The target was an SCP2 domain-containing protein from Parvularculaceae, or possibly one domain of it. Its binding site combined a largely hydrophobic helical surface with neighbouring strands and loops.

Target sequence: MEELLAQAGDYFRRRFDGVIRIEIDNASSAIWVDGRTEPPVVSMQAPENVSSDFCLWRTSSNTLTRILSPETRRLEGAYIAGRLAISGDMAVMSRLEIGEE

Starting nanobody sequence: QVQLQESGGGLVQPGGSLRLSCTASESISLPYILGWYRQISGKERELVARIILVFNRTDYSDSVKGRFTITRDNTKNTVYLQMNSLKRGDTAVYYCNALKPGYGNSEDIWGQGTQVTVSS

Here is the predicted structure of the unmutated complex.
């Protein structure tokens, strides 16, 4: 969990005007990414004043580690393959600036 | 249930162009991936082009890059495949597809297919 939190903190660098909750299979806690600030705040604690329609990610720890890897961008591939489920406020995804620009 | 209808296939000479259309029976929502696949006789169905709506990203197979363009008209629930500089190797049945990825349970919707024949 601590390693995934650190990876997420490095991965989400730019404000995206939304909140993502990352649910990890067989984990007791979720990761929250509050992109309403610059830089985004990554925490195991839910941010204050979160809308009920935040963007929800559900995935395994192995898939998440690969998505958050700095060497390659694997987010879209995981979604296409069904290893990452996205629901809720999906419009957040079009506002993410991951890697270049 | 969403239904897909292709049109625009036919016979064309090498170097020619065709525009395929795929109309959905209802509006296609953000989780879907829209695409064109083709089946060349004797081969497995292969990806030609797709739009990943949630990421606003378009992918093409290497064999069609620079020659084919996928576009979408959301107001008409229609996806297009503009095919330019056609080659004999492009002869295939072209299928429209809408995929909703699921966590372990994806939903696929296919059109009936339209024949494209490139012959002199």
């Amino acid at each position: 969990m601590e390693e995934l939190l650190a990876q997420a903190g490095d991965y989400f660098r730019r404000r995206f005007d939304g909140v993502i909750r990352i649910e990890i299979d067989n984990a007791s806690s979720a990761i929250w990414v509050d992109g309403r600030t610059e830089p985004p705040v990554v925490s195991m604690q839910a941010p204050e004043n979160v809308s009920s329609d935040f963007c929800l990610w559900r995935t395994s720890s192995n898939t998440l580690t690969r998505i958050l890897s700095p060497e390659t961008r694997r987010l879209e591939g995981a979604y296409i393959a069904g290893r990452l489920a996205i629901s809720g406020d999906m419009a957040v995804m079009s506002r993410l600036e991951i890697g270049e620009e | 249930q969403v239904q897909l209808q292709e049109s625009g296939g036919g016979l064309v000479q090498p170097g020619g162009s065709l525009r395929l259309s795929c109309t959905a029976s209802e509006s296609i929502s953000l989780p879907y991936i829209l695409g064109w696949y083709r089946q060349i006789s004797g081969k497995e169905r292969e990806l030609v082009a797709r739009i990943i709506l949630v990421f606003n990203r378009t992918d093409y197979s290497d064999s069609v890059k620079g020659r084919f363009t996928i576009t979408r008209d959301n107001t008409k629930n229609t996806v297009y495949l503009q095919m330019n500089s056609l080659k004999r190797g492009d002869t295939a049945v072209y299928y429209c597809n809408a995929l909703k990825p699921g966590y372990g349970n994806s939903e696929d919707i296919w059109g009936q297919g339209t024949q494209v024949t490139v012959s002199s």

Residues are numbered sequentially along each chain, not by an antibody scheme. All structures and effects described here are predictions from a structural model, unverified by experiment.

At the start, the nanobody's CDR1 and CDR2 loops lay against the target's Tyr79, Ile80, Met90 and nearby helical residues, while CDR3 reached across to the strands. Each candidate was made from the working design, the best one so far, and compared with it. Replacements always refer to the nanobody.

## Candidate 1

The first replacements were L30S, I33T, R50Y and L99D. Leu30 had packed against the target's Met90 and Ile33 against Tyr79 and Ile80, while Arg50 and Leu99 only grazed Ile80.

The predicted effect was strongly negative, and no reliable complex emerged. Putting polar side chains against a hydrophobic surface may have cost packing, but the blame could not be divided among them.

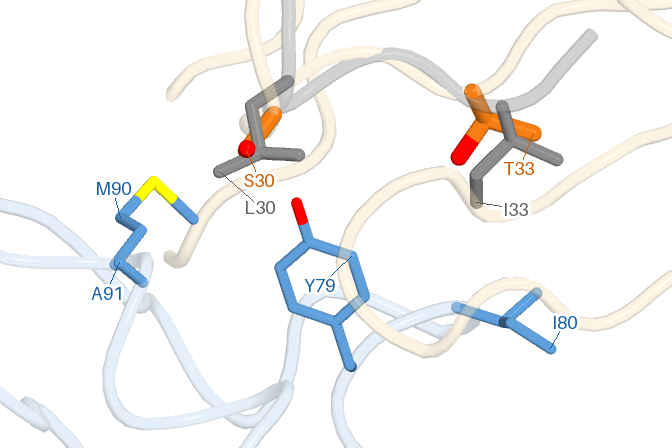
L30S and I33T near the target's Tyr79, Ile80 and Met90, with old side chains in gray, new ones in orange and target residues in blue. Each close-up shows one of several predicted models, with close polar atoms joined by dashes; the text counts only contacts that most of the models share.

## Candidate 2

Next came V54P, L99F, G102I and Y103W. Val54 had rested on the target's Tyr79, Met90 and Met93, and Leu99 and Gly102 brushed Ile80 and Gly82, respectively. Tyr103 hydrogen-bonded to Asp25 and packed against it, Arg58, Thr59, Arg83 and Ala85.

The set was predicted to impair binding severely, leaving the nanobody's placement uncertain. Proline could have distorted CDR2, or the added bulk could have crowded CDR3.

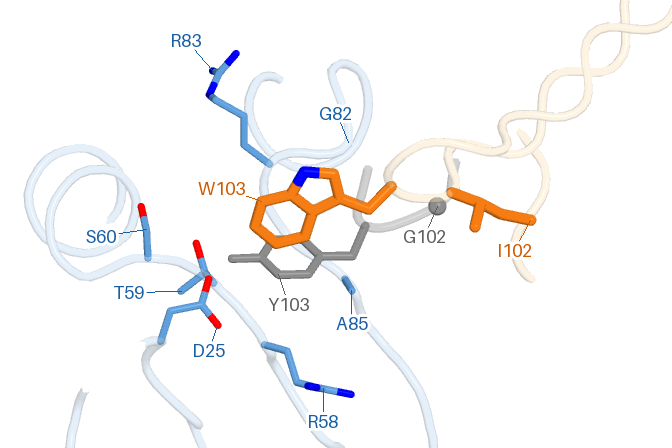
Y103W and G102I near the target's Asp25, Arg58, Gly82 and Arg83.

## Candidate 3

This candidate combined P31F, V54N, L99A and P101K. Pro31 had touched the target's Met90 and made a backbone hydrogen bond to Tyr79, against which Pro101 packed. Val54 sat on Tyr79 and both methionines, and Leu99 at the edge of Ile80.

The modelled interaction became much weaker, with no dependable arrangement. Losing both prolines may have loosened the loops, and polar asparagine may have suited the methionines poorly.

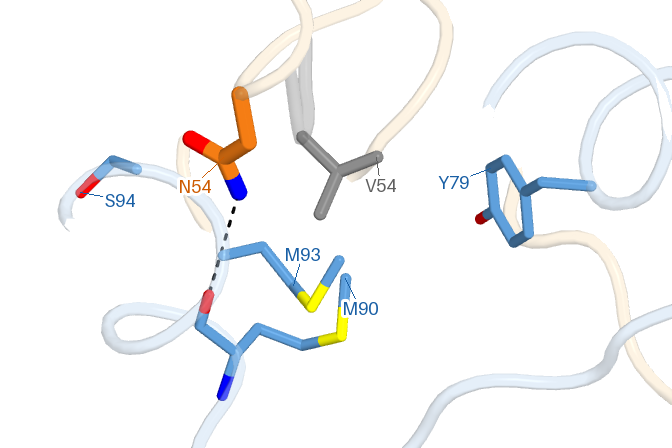
V54N beside the target's Tyr79, Met90 and Met93.

## Candidate 4

F55Y and R57K were tried with G102T and Y103N. Phe55 had nestled among the target's Leu75, Glu76, Tyr79 and Met93, and Arg57 formed a salt bridge with Glu76. Gly102 skimmed Gly82, and Tyr103 spanned Asp25 and the strands.

The predicted effect was large and negative, and the complex could not be placed confidently. The CDR2 replacements looked conservative, but burying even one added hydroxyl can be costly if it finds no partner.

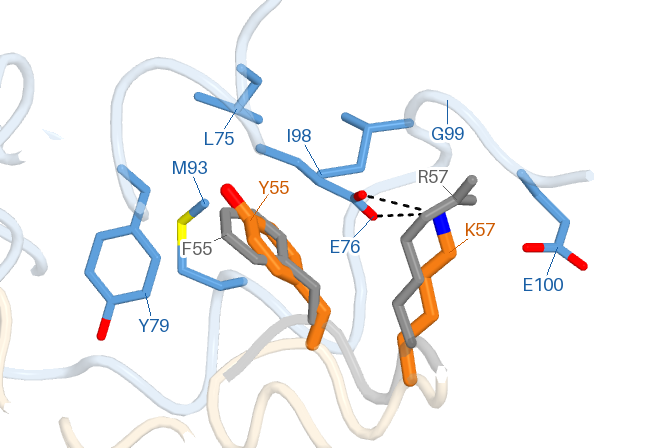
F55Y and R57K near the target's Leu75, Glu76, Tyr79 and Met93.

## Candidate 5

Here F55Y accompanied L30N, I33L and P101L. Phe55, Ile33 and Pro101 had all packed against the target's Tyr79, with Ile33 also on Ile80 and Leu30 on Met90.

Binding was predicted to be greatly impaired, and no clear binding mode remained. Reshaping several neighbours of Tyr79 at once may have spoiled their joint fit.

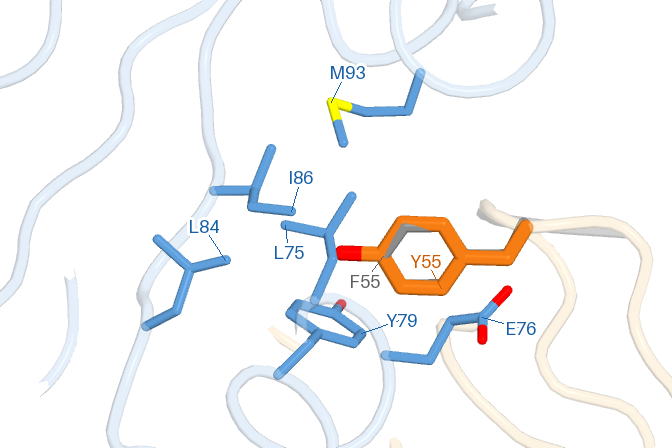
F55Y, laid onto the earlier design's pose, near the target's Leu75, Glu76, Tyr79 and Met93.

## Candidate 6

F55G alone removed the nanobody ring that had contacted the target's Leu75, Glu76, Tyr79 and Met93.

The modelled interaction weakened drastically, with no trustworthy placement. This time the cause was a single replacement. Phe55 was probably an anchor, since glycine would leave its hydrophobic niche empty and make the loop more flexible.

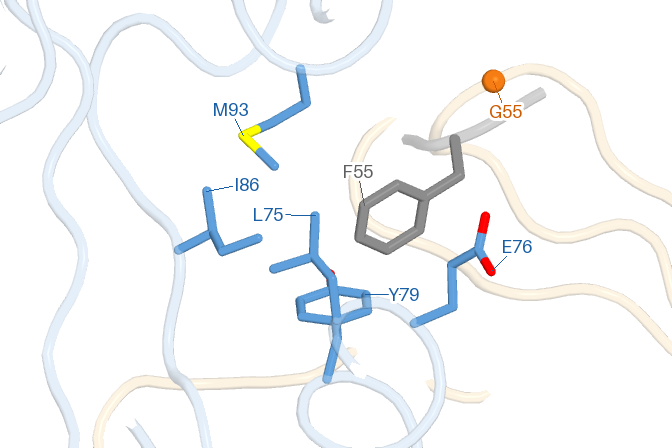
F55G, laid onto the earlier design's pose, near the target's Leu75, Tyr79 and Met93.

## Candidate 7

Y103L exchanged the tyrosine that had hydrogen-bonded to the target's Asp25 and lain against Arg58, Thr59, Arg83 and Ala85.

It was predicted to improve binding and entered the working design. Leu103 gave up Asp25 and Thr59, kept Arg58, Arg83 and Ala85, and gained Leu84. The compact side chain may have fitted better against the nonpolar stems of the arginines. Exposed hydrogen bonds compete with water, so the lost one may have been worth little.

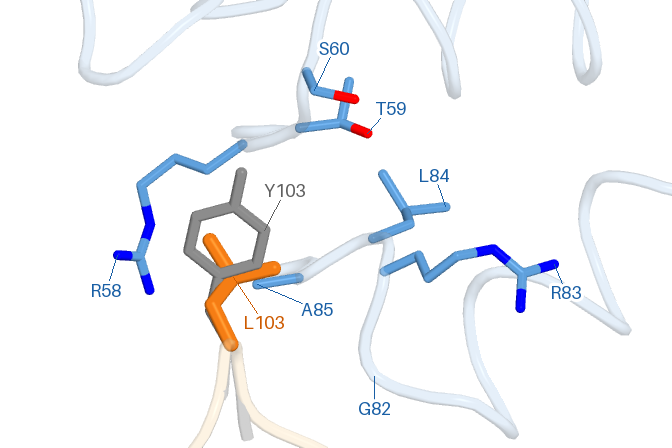
Y103L among the target's Arg58, Arg83, Leu84 and Ala85.

## Candidate 8

The reversion L103Y was combined with I33V, V54I and D108N. Leu103 had occupied its new seat by the target's Arg58 and Arg83, Ile33 covered Tyr79 and Ile80, and Val54 met Tyr79 and the methionines. Asp108 had no steady contact.

The predicted effect was neutral, so the working design stayed. Tyr103 recovered its Asp25 bond, Val33 retained only faint contact, and Asn108 remained off the interface. Ile54 traded the methionines for Ile86 and a bond between its backbone and Ser94's, while the nanobody's Ile52 gained Glu76. Gains and losses may have cancelled.

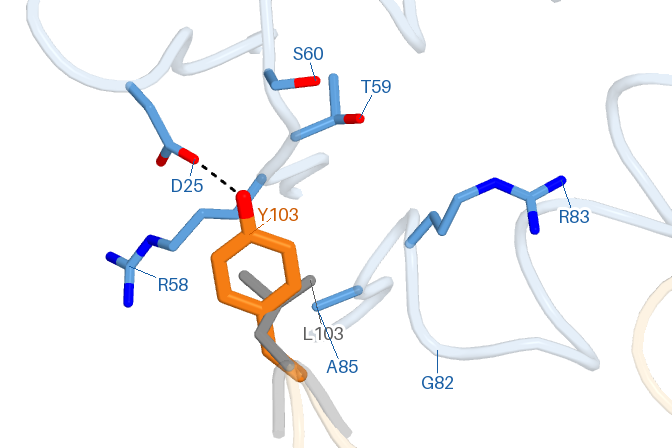
L103Y near the target's Asp25, Arg58, Thr59 and Arg83.

## Candidate 9

L30H, I33L, V54H and F55Y altered nanobody residues that together had covered the target's helical surface, from Leu75 and Ile80 to Met90 and Met93.

The modelled interaction got far weaker, and its geometry was unresolved. Polar rings may have matched this oily patch poorly. F55Y and I33L again appeared in a large predicted loss, though neither was tested alone.

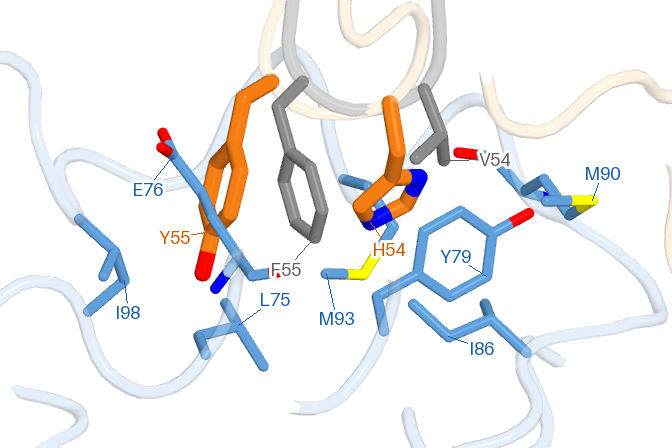
F55Y and V54H, laid onto the earlier design's pose, near the target's Tyr79, Met90 and Met93.

## Candidate 10

The next set was P31K, I33N, R57L and L103K. Pro31 and Ile33 had contacted the target's Tyr79, and Leu103 lay by Arg58 and Arg83. Arg57 paired with Glu76, although close to the like-charged Arg73.

The predicted effect was sharply negative, without a credible complex. A lysine beside the target's arginines could have been repelled, and leucine could not preserve the salt bridge.

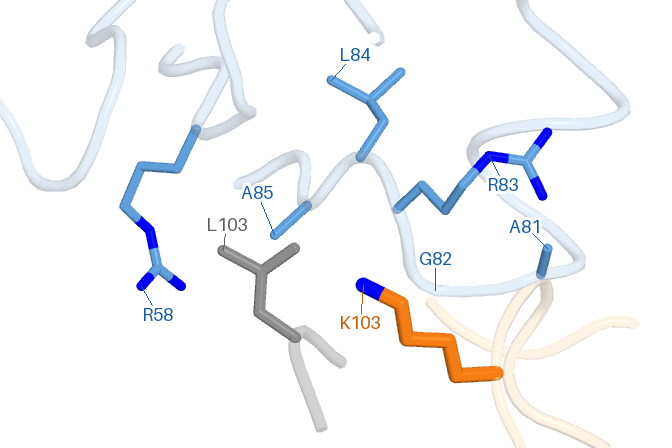
L103K, laid onto the earlier design's pose, near the target's Arg58, Arg83 and Ala85.

## Candidate 11

P31N, V54L, L99R and P101T were introduced together. Pro31 had met the target's Tyr79 and Met90, Val54 sat on Tyr79 and the methionines, Leu99 grazed Ile80, and Pro101 leaned on Tyr79.

The modelled interaction got stronger, and all four were carried forward. Leu54 kept valine's partners and added Ile86. New hydrogen bonds joined Arg99 to Ile80's backbone, Thr101 to Tyr79, and the backbone of the nanobody's Gly104 to that of Gly82. Asn31 kept Met90 but lacked the Tyr79 bond, and Ile33 and Arg57 lost packing on Tyr79 and Glu76, respectively. Fuller hydrophobic filling and the new bonds plausibly outweighed these losses, though no single replacement could be credited.

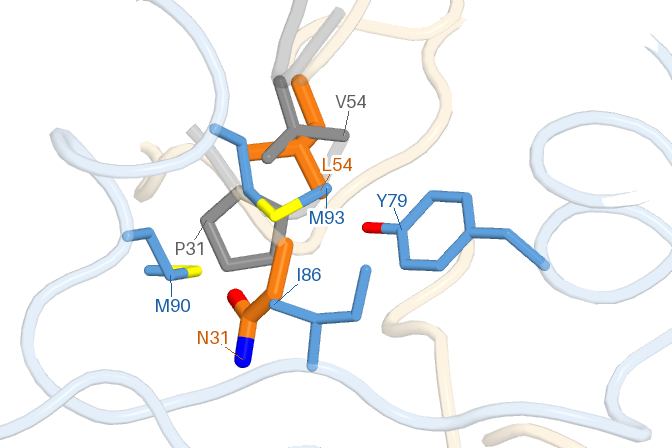
V54L and P31N near the target's Tyr79, Ile86, Met90 and Met93.

## Candidate 12

This candidate carried Y32R, L54Y, F55R and R57L. Tyr32 had only brushed the target's Tyr79, Leu54 and Phe55 filled the hydrophobic patch beside it, and Arg57 paired with Glu76.

They were predicted to impair binding greatly. Arg55 took over the salt bridge and bonded to the backbones of Met93 and Leu96, but phenylalanine's packing was gone. Tyr54 gained a backbone bond to Ser94 and lost Ile86, Leu57 packed on Glu76, and Arg32 stayed marginal. Elsewhere, Asn31, Ile33 and Arg50 gained contacts while Thr101 and Gly104 lost theirs. The new polar bonds apparently could not substitute for hydrophobic fit.

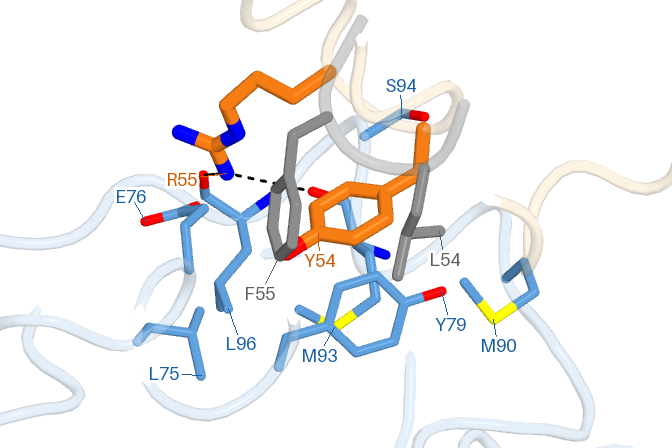
L54Y and F55R near the target's Glu76, Tyr79, Met93 and Leu96.

## Candidate 13

N31Y, L54W, R99W and L103E came next. Asn31 and Leu54 had shared the target's Met90, Arg99 bonded to Ile80's backbone, and Leu103 packed by Arg58 and Arg83.

The predicted effect was heavily negative, and no convincing complex formed. The large rings may have overcrowded the interface, and any attraction between glutamate and the arginines did not rescue it.

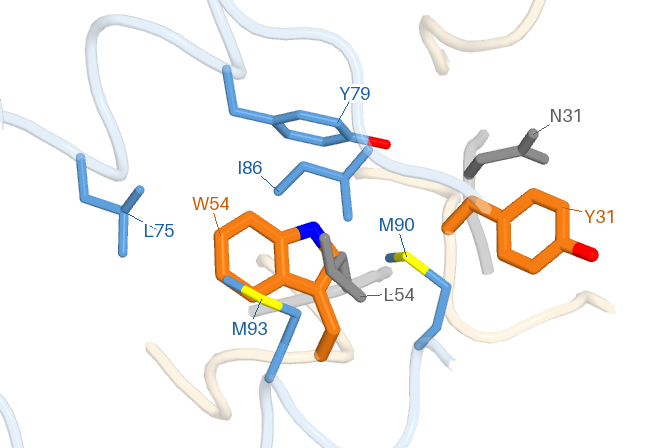
L54W and N31Y near the target's Tyr79, Ile86 and Met90.

## Candidate 14

F55G was paired with I33L, R50I and L103T. Phe55 had sat among the target's Leu75, Glu76, Tyr79 and Met93. Ile33 packed on Ile80, Arg50 grazed it, and Leu103 lay against the strands.

Once more the modelled interaction was far weaker and the placement unreliable. Given candidate 6, losing Phe55 was probably enough, so little could be learned about the other replacements.

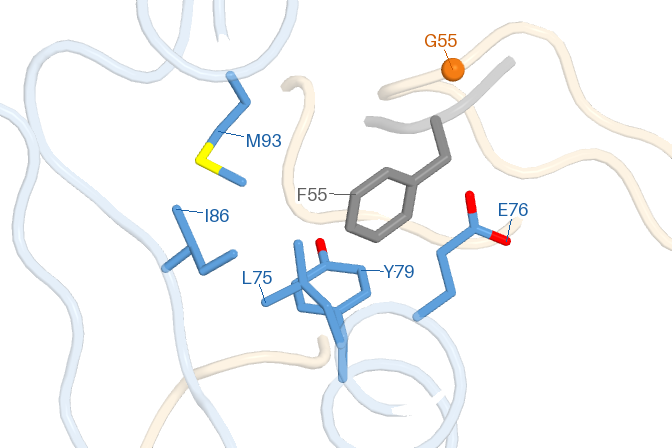
F55G, laid onto the earlier design's pose, near the target's Leu75, Glu76 and Tyr79.

## Candidate 15

I28L, G102S and G104P joined the reversion T101P. Ile28 had no steady contact, and Gly102 skimmed the target's Gly82 and Ala85. Thr101 had hydrogen-bonded to Tyr79, and Gly104 to Gly82's backbone.

The predicted effect was positive, and this became the working design. Both hydrogen bonds disappeared, although Pro101 still packed on Tyr79. Leu28 and Pro104 had no steady contacts, Ser102 remained peripheral, and Leu103 lost Leu84 and Ala85. However, Ile33 regained Tyr79, and Asn31 now bonded to Tyr79 through its own backbone and also to Ile86's backbone. The contacts at the replaced positions did not explain the gain; the prolines may have stiffened CDR3 and helped CDR1 settle.

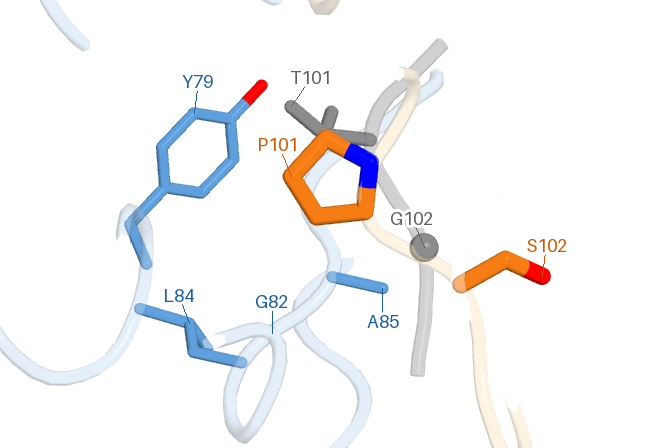
T101P and G102S near the target's Tyr79, Gly82 and Ala85.

## Candidate 16

N31D replaced the asparagine that had packed on the target's Met90 and hydrogen-bonded to Tyr79 and Ile86's backbone.

It was predicted to impair binding and was not kept. Asp31 retained Tyr79 and Met90 but lost the Ile86 bond. Arg99 also lost its Ile80 bond and Leu103 its packing on Arg58 and Thr59, while Pro101 gained Ile80. The likely reason was that asparagine's amide can donate a hydrogen bond to a backbone carbonyl, whereas aspartate cannot and brings a charge beside a hydrophobic surface.

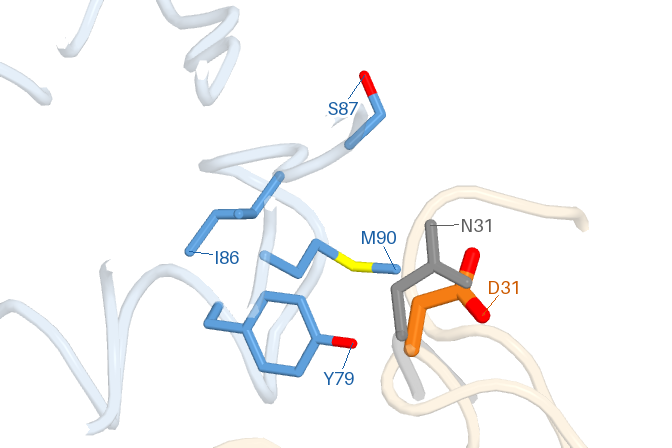
N31D near the target's Tyr79, Ile86 and Met90.

## What the predictions favor

Candidate 15 was the best design overall, with a confidently modelled interface and far stronger predicted binding than the start. It carried I28L, P31N, V54L, L99R, G102S, Y103L and G104P.

Final nanobody sequence: QVQLQESGGGLVQPGGSLRLSCTASESLSLNYILGWYRQISGKERELVARIILLFNRTDYSDSVKGRFTITRDNTKNTVYLQMNSLKRGDTAVYYCNARKPSLPNSEDIWGQGTQVTVSS

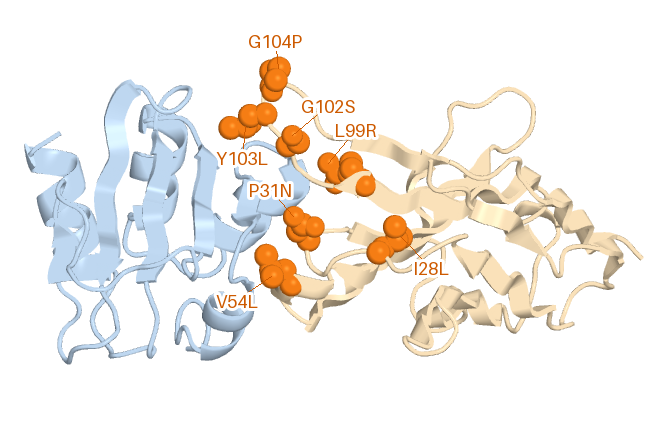
The final complex, with the target in pale blue, the nanobody in pale orange and side chains differing from the start as orange spheres.

The predictions favored a close hydrophobic fit around the target's Tyr79, Ile80, Met90 and Met93. On the nanobody, this meant phenylalanine at 55 and a medium aliphatic side chain such as leucine at 54, supported by Leu30, Ile33, Ile52 and Pro101. Leucine also suited position 103, against the target's Arg58 and Arg83.

Around that core, they favored well-placed polar groups: a neutral amide at 31 reaching Ile86's backbone, Arg99 reaching Ile80's backbone, and Arg57 pairing with Glu76. The single replacements gave the clearest warnings, against removing the ring at 55 or putting a negative charge at 31. Bulky or polar side chains at 54, and tyrosine or arginine at 55, also appeared best avoided, although they were only tested alongside other changes.